Designing a minibinder against a response regulator receiver protein

A phenylalanine in a loop is the only aromatic residue of this site, which also takes in a helix rich in leucine and glutamate and the start of another helix. The target is a response regulator receiver protein from Hyphomicrobiales, possibly just one domain of it.

Target sequence: MNHPKTVAIVDDDMRLLESLRELLESVGYEVLTYPSGRHLVRSDGVARMDCLITDIGMPRLDGFALERLVGERRPEVPVFLITGRHELAEGRVVGDGMGHRIFRKPFDGQALLTAIDKALNNAERGNG

Starting binder, a minibinder of 63 residues: MSAEEEYRRLRRSLRRLPPEERAEFFNVYQAVRQEPGESEEEFLRRLVEAFRELREELRRRAQ

In silico complex, binder last:
Amino acid sequence: MNHPKTVAIVDDDMRLLESLRELLESVGYEVLTYPSGRHLVRSDGVARMDCLITDIGMPRLDGFALERLVGERRPEVPVFLITGRHELAEGRVVGDGMGHRIFRKPFDGQALLTAIDKALNNAERGNG
Amino acid sequence: MSAEEEYRRLRRSLRRLPPEERAEFFNVYQAVRQEPGESEEEFLRRLVEAFRELREELRRRAQ
């Protein structure tokens, strides 16, 4: 039996985590939520996840650092970065590459769902 | 009932909606911003009202 894809979400806004979890679950993903990158790294979530969504602006282990750590351990896992009012996202232009997606809050929930589906399907079809 | 409890109850009721409708609630969540000087309870009540308005609109769209 095929297991559903697992999406990990890291954000210190607990209401956003709950809202985004429910959205992702509505399309069939399993969802792991963490209030910080440190919670994710200390869990088995890095090994279990098929996709990561993380806020950039977190204080102790920011989303860029988390993205790099995931890229070293699980380079096949697409990582989506979300940001509030941080201008750093604009200075780091991320094209259509599978490993780097940036969404500025507020972003369209359907656009995120489409991007995740595309990234996960491209990894399966495009690479074999 | 507190605004927090109202919000949680409302969110549970939304779990049966199709993905495109749940994405609209996610978008509304992001659009309702807490205002300067606004208490958490006041903010959550505005969020609940915005969710209720969208829910009524979605019910009208359904046949």

Every structure and outcome here reflects a computed prediction of the interface, and none was measured in a laboratory. All mutations are in the binder. Each design is made from, and compared with, the current lead, which at first is the starting binder.

1. Q: What does R22N, in the binder's second helix, do? A: The modelled interface is about as good as before, so the lead stays. Binder Arg22 hydrogen-bonds to the backbone of target Glu22 and rests against target Ser26. The shorter asparagine gives up that bond but lies against target Leu23 and Ser26, which may compensate. Binder Arg33 also ceases to sit near the like-charged target Arg85.

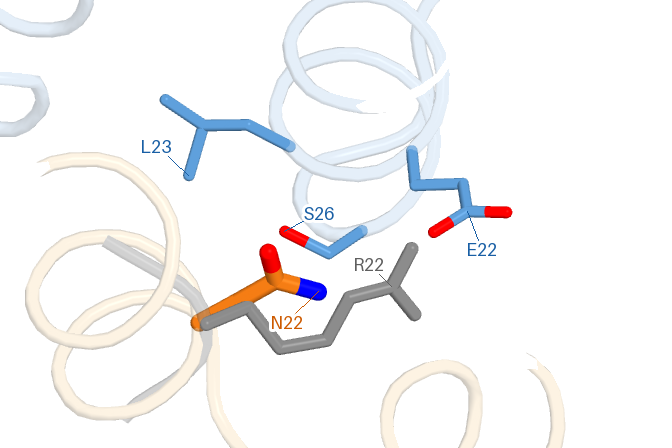
R22N beside target Glu22, Leu23 and Ser26, with the old side chain in gray, the new one in orange and target residues in blue. Only one of the repeated predictions is pictured each time, with dashes for its possible hydrogen bonds; the description keeps to bonds found in a majority of the models.

2. Q: How does A23H, at the next position, fare? A: It is predicted to impair binding severely and is dropped. Binder Ala23 nestles against target Leu23, Gly109 and Gln110. With histidine, the binder cannot be placed with confidence, so the new contacts are unknown. A bulky, polar ring probably does not suit this close approach.

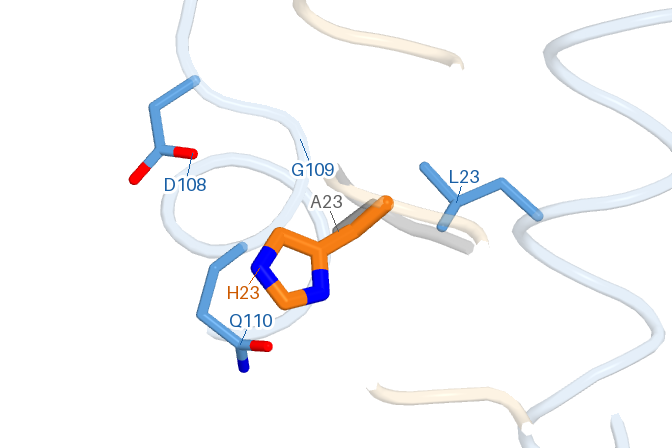
A23H with target Leu23, Asp108, Gly109 and Gln110.

3. Q: What about A23P at the same position? A: This is computed to be unfavorable, and the lead is unchanged. Proline keeps alanine's contacts with target Leu23, Gly109 and Gln110. However, binder Pro19 leaves target Ser26 and Val27, and binder Glu4 loses its salt bridge to target Arg15, which binder Phe43 now touches. Proline lacks a backbone NH and may distort the helix enough to shift the binder.

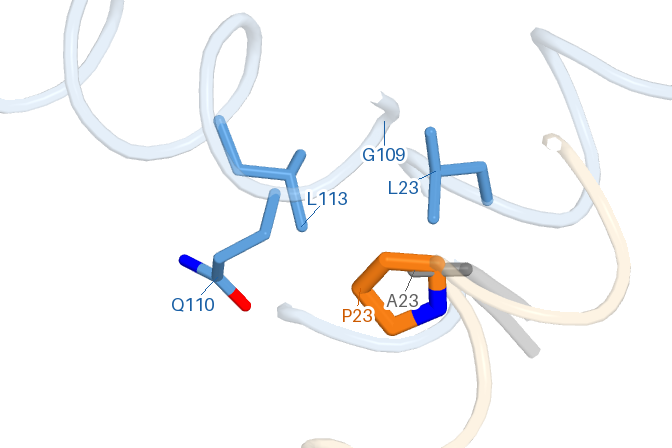
A23P with target Leu23, Gly109, Gln110 and Leu113.

4. Q: What follows from R15K in the first helix? A: Predicted binding is essentially unchanged, and arginine is retained. Binder Arg15 forms a salt bridge with target Glu22, whereas lysine only grazes that residue. The bridge seems to add little, as is common for charge pairs exposed to water.

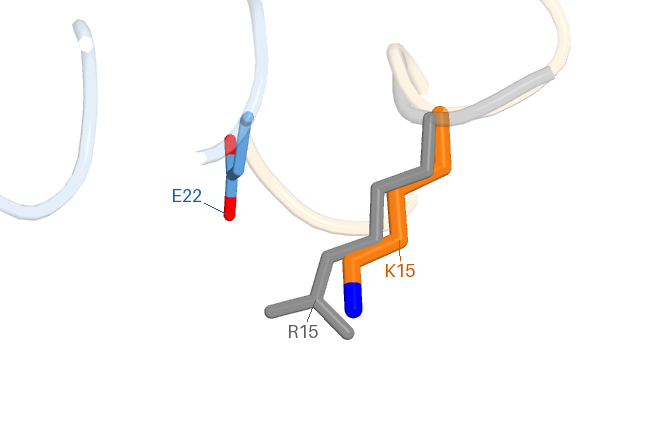
R15K with target Glu22.

5. Q: How does the design respond to F26Y in the second helix? A: The modelled interface deteriorates, so phenylalanine stays. Binder Phe26 sits among target Leu16, Ser19, Leu20, Leu23, Phe107 and Gly109, a largely nonpolar pocket. Tyrosine keeps these neighbors except Leu16, and binder Tyr29 loses its hydrogen bond to that leucine's backbone. The added hydroxyl finds no partner and likely displaces the ring.

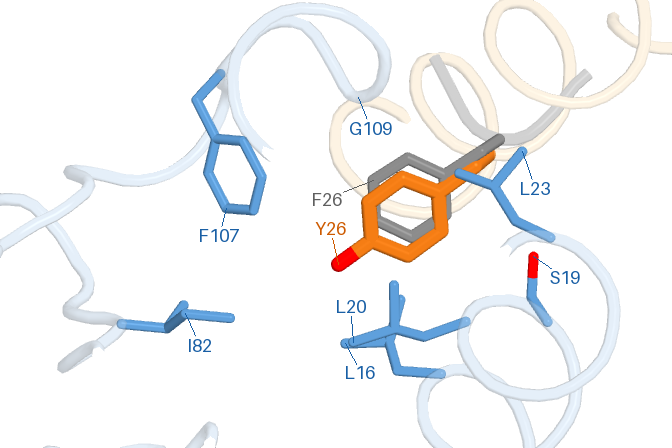
F26Y with target Leu16, Ser19, Leu20, Leu23, Ile82, Phe107 and Gly109.

6. Q: What is the effect of R11Q/E20D, in the first and second helices? A: Together they are computed to be neutral, and neither is kept. Binder Arg11 lies against target Glu18 and forms salt bridges with target Glu18 and Glu22, while glutamine merely brushes Glu22. Binder position 20 scarcely reaches target Gln110 with either acid. Again, salt bridges to the target's glutamates look dispensable.

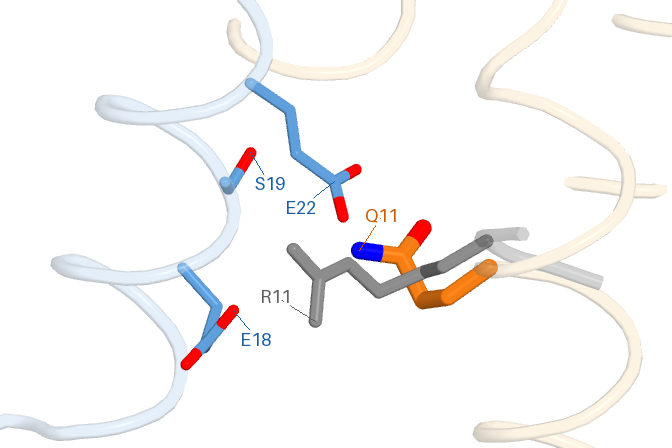
R11Q with target Glu18, Ser19 and Glu22.

7. Q: How does F26Q/L44V, in the second and third helices, compare with the lead? A: It is computed to be strongly unfavorable and is discarded. In the lead, binder Phe26 fills the pocket and binder Leu44 leans on target Arg15. The mutant has no reliably predicted placement. Putting a polar amide among the target's leucines is a plausible cause, but the paired mutations cannot be separated.

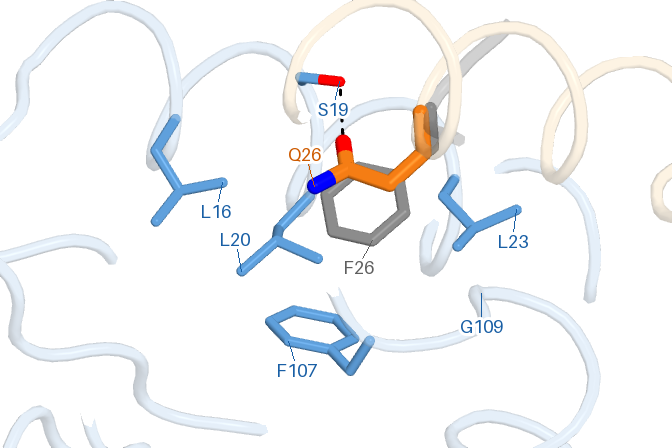
F26Q with target Leu16, Ser19, Leu20, Leu23, Phe107 and Gly109.

8. Q: What does A23V/Q30A, within the second helix, bring? A: The pair is predicted to impair binding, and the lead stands. Binder Val23 keeps alanine's contacts. Binder Gln30 lies along target Pro106 and Phe107 and hydrogen-bonds to the Phe107 backbone, but alanine hardly reaches either. Binder Glu4 also parts from target Arg15, and binder Pro19 from target Ser26. The weaker hold on the loop may explain the result, though neither mutation is isolated.

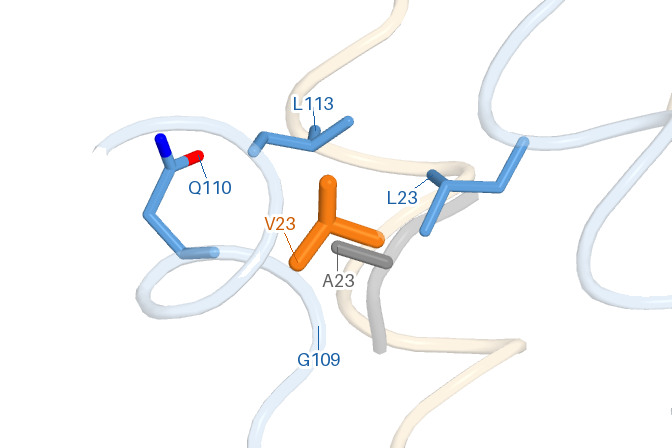
A23V with target Leu23, Gly109, Gln110 and Leu113.

9. Q: What happens with N27R in the second helix? A: The modelled interface deteriorates sharply, and the mutation is rejected. Binder Asn27 hydrogen-bonds to target Asp108 and the backbone of target Gly109. Arginine could in principle pair with the aspartate, yet the prediction settles on no dependable arrangement. The spot probably calls for the length and geometry of a short amide more than for an opposite charge.

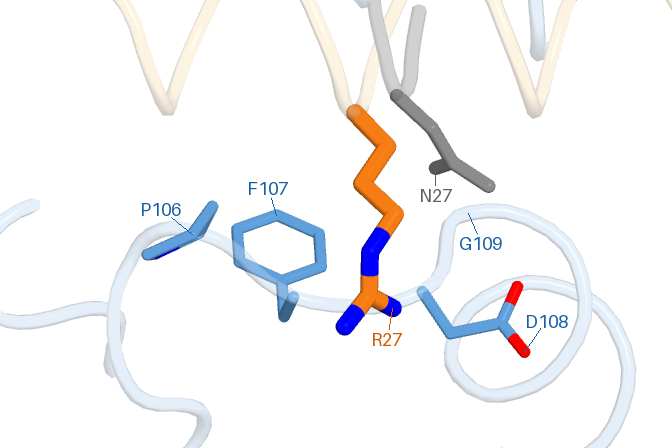
N27R with target Pro106, Phe107, Asp108 and Gly109.

10. Q: How does Y29F, further along that helix, fare? A: It is predicted to improve binding and becomes the current lead. Binder Tyr29 rests on target Arg15 and Leu16 and hydrogen-bonds to target Asp13 and the Leu16 backbone. Phenylalanine loses those bonds, keeps the packing and adds target Ser19. The hydroxyl's bonds may not repay the cost of removing it from water, or the plain ring may seat better. Binder Arg33 also moves away from target Arg85, though that brought no gain in design 1.

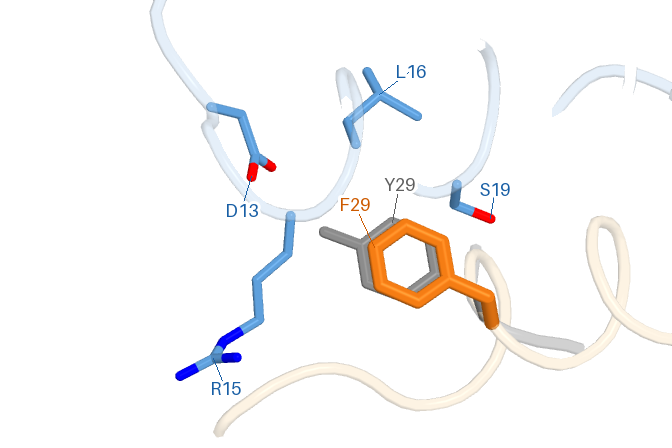
Y29F with target Asp13, Arg15, Leu16 and Ser19.

11. Q: What does P19V, at the start of the second helix, do? A: The modelled interface holds level, so the mutation is not adopted here. Binder Pro19 touches target Ser26 and Val27, and valine retains only Val27. Either small nonpolar side chain seems adequate at this edge of the site.

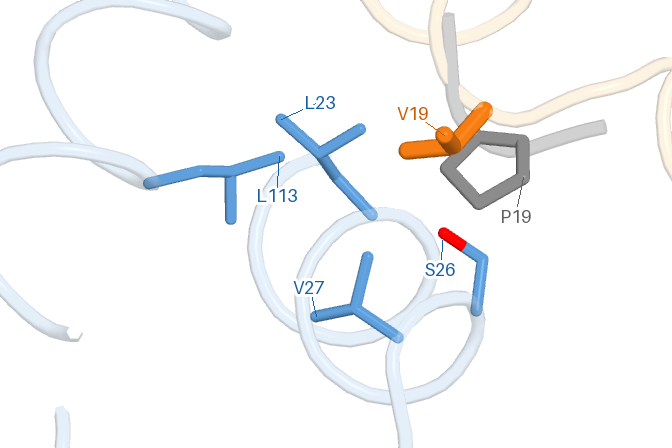
P19V with target Leu23, Ser26, Val27 and Leu113.

12. Q: And the combination P19V/A23V? A: The modelled interface improves, and both mutations join Y29F in the current lead. Binder Val19 again contacts target Val27 without Ser26. Binder Ala23, which by now rests only on target Gln110, gives way to a valine that also reaches target Gly109. Since P19V alone was neutral, the gain probably comes from Val23 filling a small gap, perhaps helped by Val19. This also casts suspicion on Q30A in design 8, although the background differed.

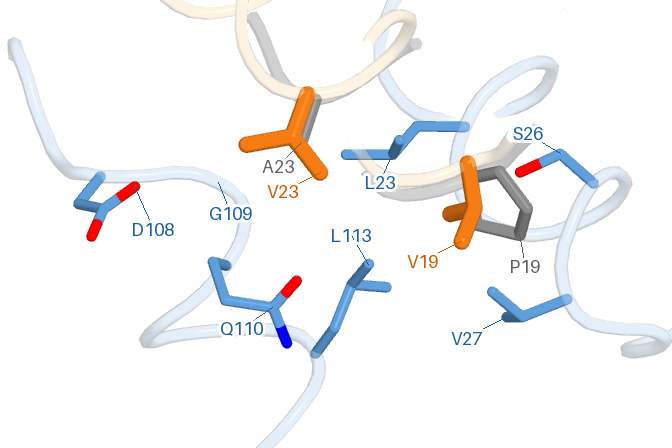
P19V/A23V with target Leu23, Ser26, Val27, Asp108, Gly109, Gln110 and Leu113.

13. Q: What comes of F26W/E40D, in the second and third helices? A: The pair is computed to be unfavorable and is not carried forward. Binder Trp26 keeps most of phenylalanine's pocket contacts and gains a hydrogen bond to the backbone of target Phe107, but loses target Gly109. Binder Asp40 preserves glutamate's salt bridge to target Arg15. The larger ring may fit awkwardly, though this design alone cannot assign the cause.

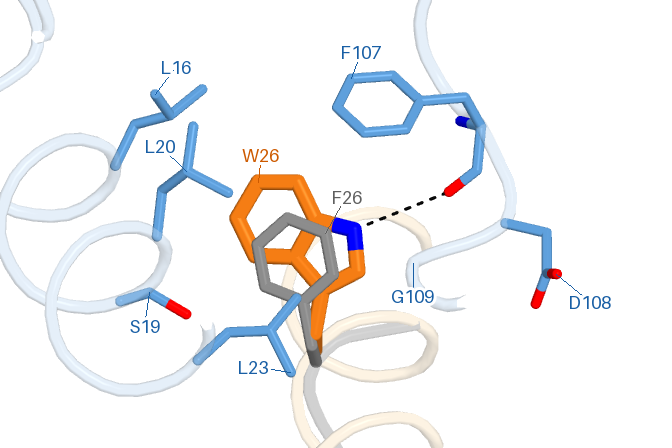
F26W with target Leu16, Ser19, Leu20, Leu23, Phe107, Asp108 and Gly109.

14. Q: What does R22Q in the second helix do? A: Computed to be favorable, it enters the current lead. Binder Arg22 at this stage only leans on target Ser26, and glutamine just skims target Glu22, Leu23 and Ser26. Meanwhile, binder Arg15 gains packing against target Glu22. These modest changes do not clearly explain the improvement.

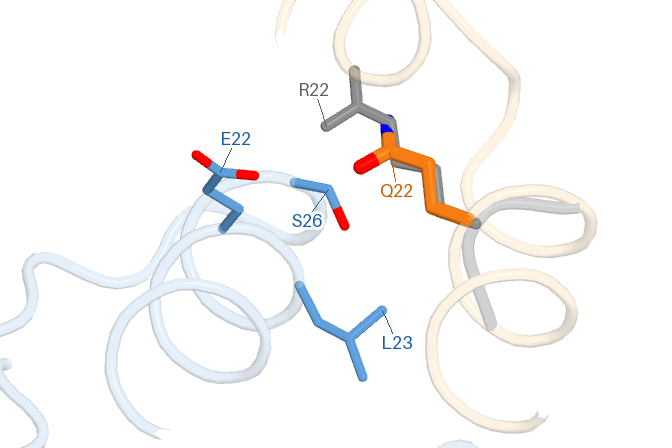
R22Q with target Glu22, Leu23 and Ser26.

15. Q: How does E40D fare by itself? A: It makes no appreciable difference to predicted binding, and glutamate remains. The salt bridge from binder Glu40 to target Arg15 fades to a faint touch with the shorter acid, and binder Arg33 comes near target Arg85 again. Neither shift seems to matter much, which points to tryptophan as the likelier problem in design 13.

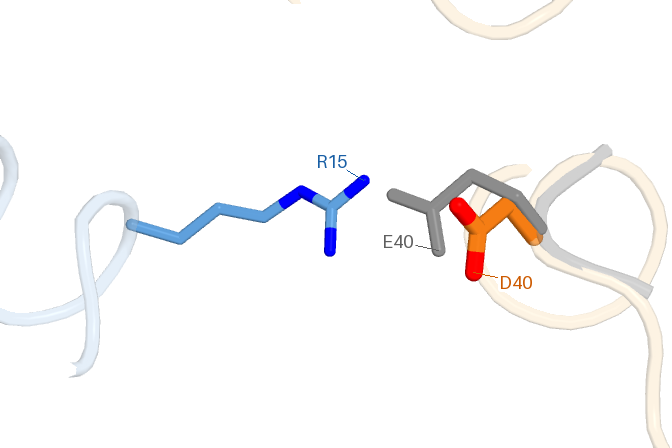
E40D with target Arg15.

16. Q: What is the result of V23L/F26T in the second helix? A: A large deterioration of the modelled interface leaves the lead in place. Binder Val23 sits against target Gly109 and Gln110, and binder Phe26 occupies the pocket, but the mutant's position on the target is uncertain. Leucine may crowd its spot and threonine may leave the pocket underfilled. Either or both could be responsible.

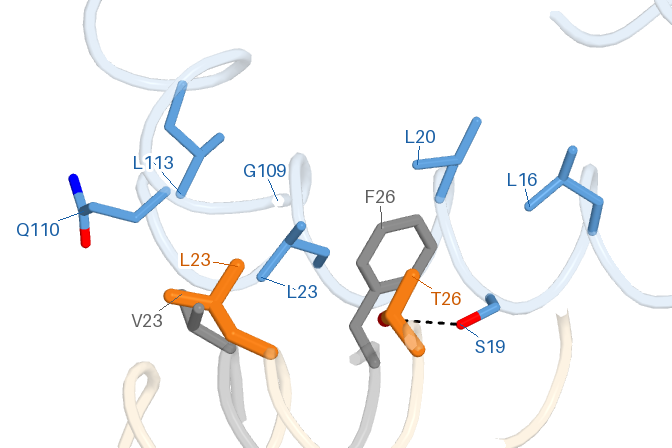
V23L/F26T with target Leu16, Ser19, Leu20, Leu23, Gly109, Gln110 and Leu113.

17. Q: What about Q22G in the same helix? A: It is predicted to impair binding greatly, so glutamine is kept. Binder Gln22 only skims target Glu22, Leu23 and Ser26, and glycine retains just a trace of contact with Leu23. Binder Val19 loses contact with target Ser26, while binder Arg15 gains a salt bridge to target Glu22. Arginine, asparagine and glutamine all serve here, so glycine's flexibility may be loosening the helix that carries the main contacts.

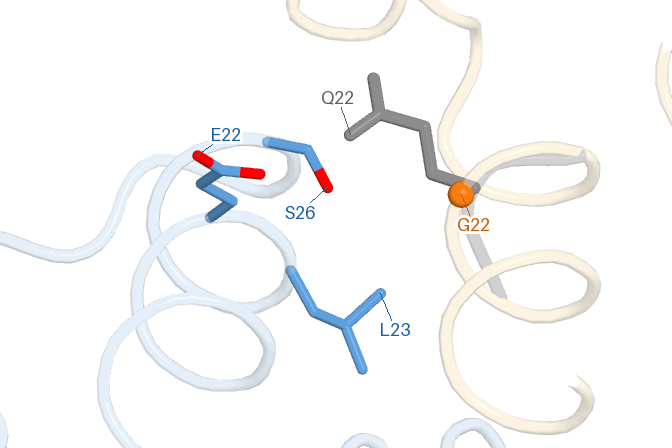
Q22G with target Glu22, Leu23 and Ser26.

18. Q: How does Y7L in the first helix fare? A: It is computed to be highly unfavorable and is set aside. Binder Tyr7 only brushes target Arg15 and Glu18, and leucine makes no persistent contact. Elsewhere, binder Glu4 loses its salt bridge to target Arg15, binder Arg11 leaves target Ser19, and binder Arg15 stops packing against target Glu22. Tyrosine's own contacts are too light to explain the loss, so its ring may help position the first helix.

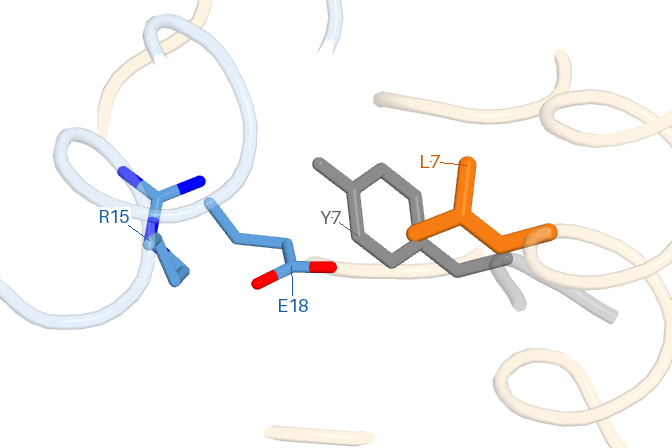
Y7L with target Arg15 and Glu18.

The best design overall is design 14, which carries P19V/R22Q/A23V/Y29F. Its interface is modelled with confidence, and its predicted binding is far better than that of the starting binder.

Final sequence: MSAEEEYRRLRRSLRRLPVEEQVEFFNVFQAVRQEPGESEEEFLRRLVEAFRELREELRRRAQ

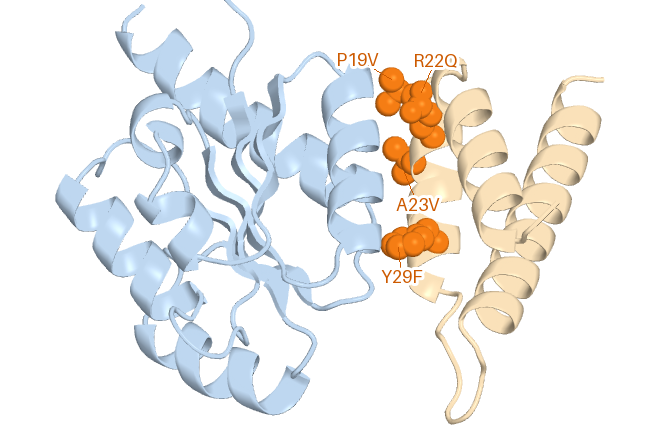
The whole final complex, with the target in pale blue, the binder in pale orange and the side chains that differ from the start as orange spheres.

Against this target, the predictions favor an interface carried by the binder's second helix. Binder position 26 prefers phenylalanine in the pocket lined by target Leu16, Leu20, Leu23 and Phe107, and position 29 prefers phenylalanine to tyrosine against target Arg15, Leu16 and Ser19. Position 23 suits a compact nonpolar side chain beside target Gly109 and Gln110, with the best results from valine when binder position 19 is also valine. Binder Asn27, and probably Gln30, supply amides that hold the target's loop from Pro106 to Gly109. Glutamine is favored at binder position 22 and tyrosine at position 7, although both touch the target only lightly.

The predictions weigh against polar, smaller or larger replacements for binder Phe26, though some were tried only in pairs. They also disfavor histidine or proline at binder position 23, arginine at 27, glycine at 22 and leucine at 7. Salt bridges from binder positions 11, 15 and 40 appear to be expendable one position at a time, and extra hydrogen bonds are no guarantee of a gain. Close nonpolar fit, short amides at the loop and well-supported helices are what the predictions favor most.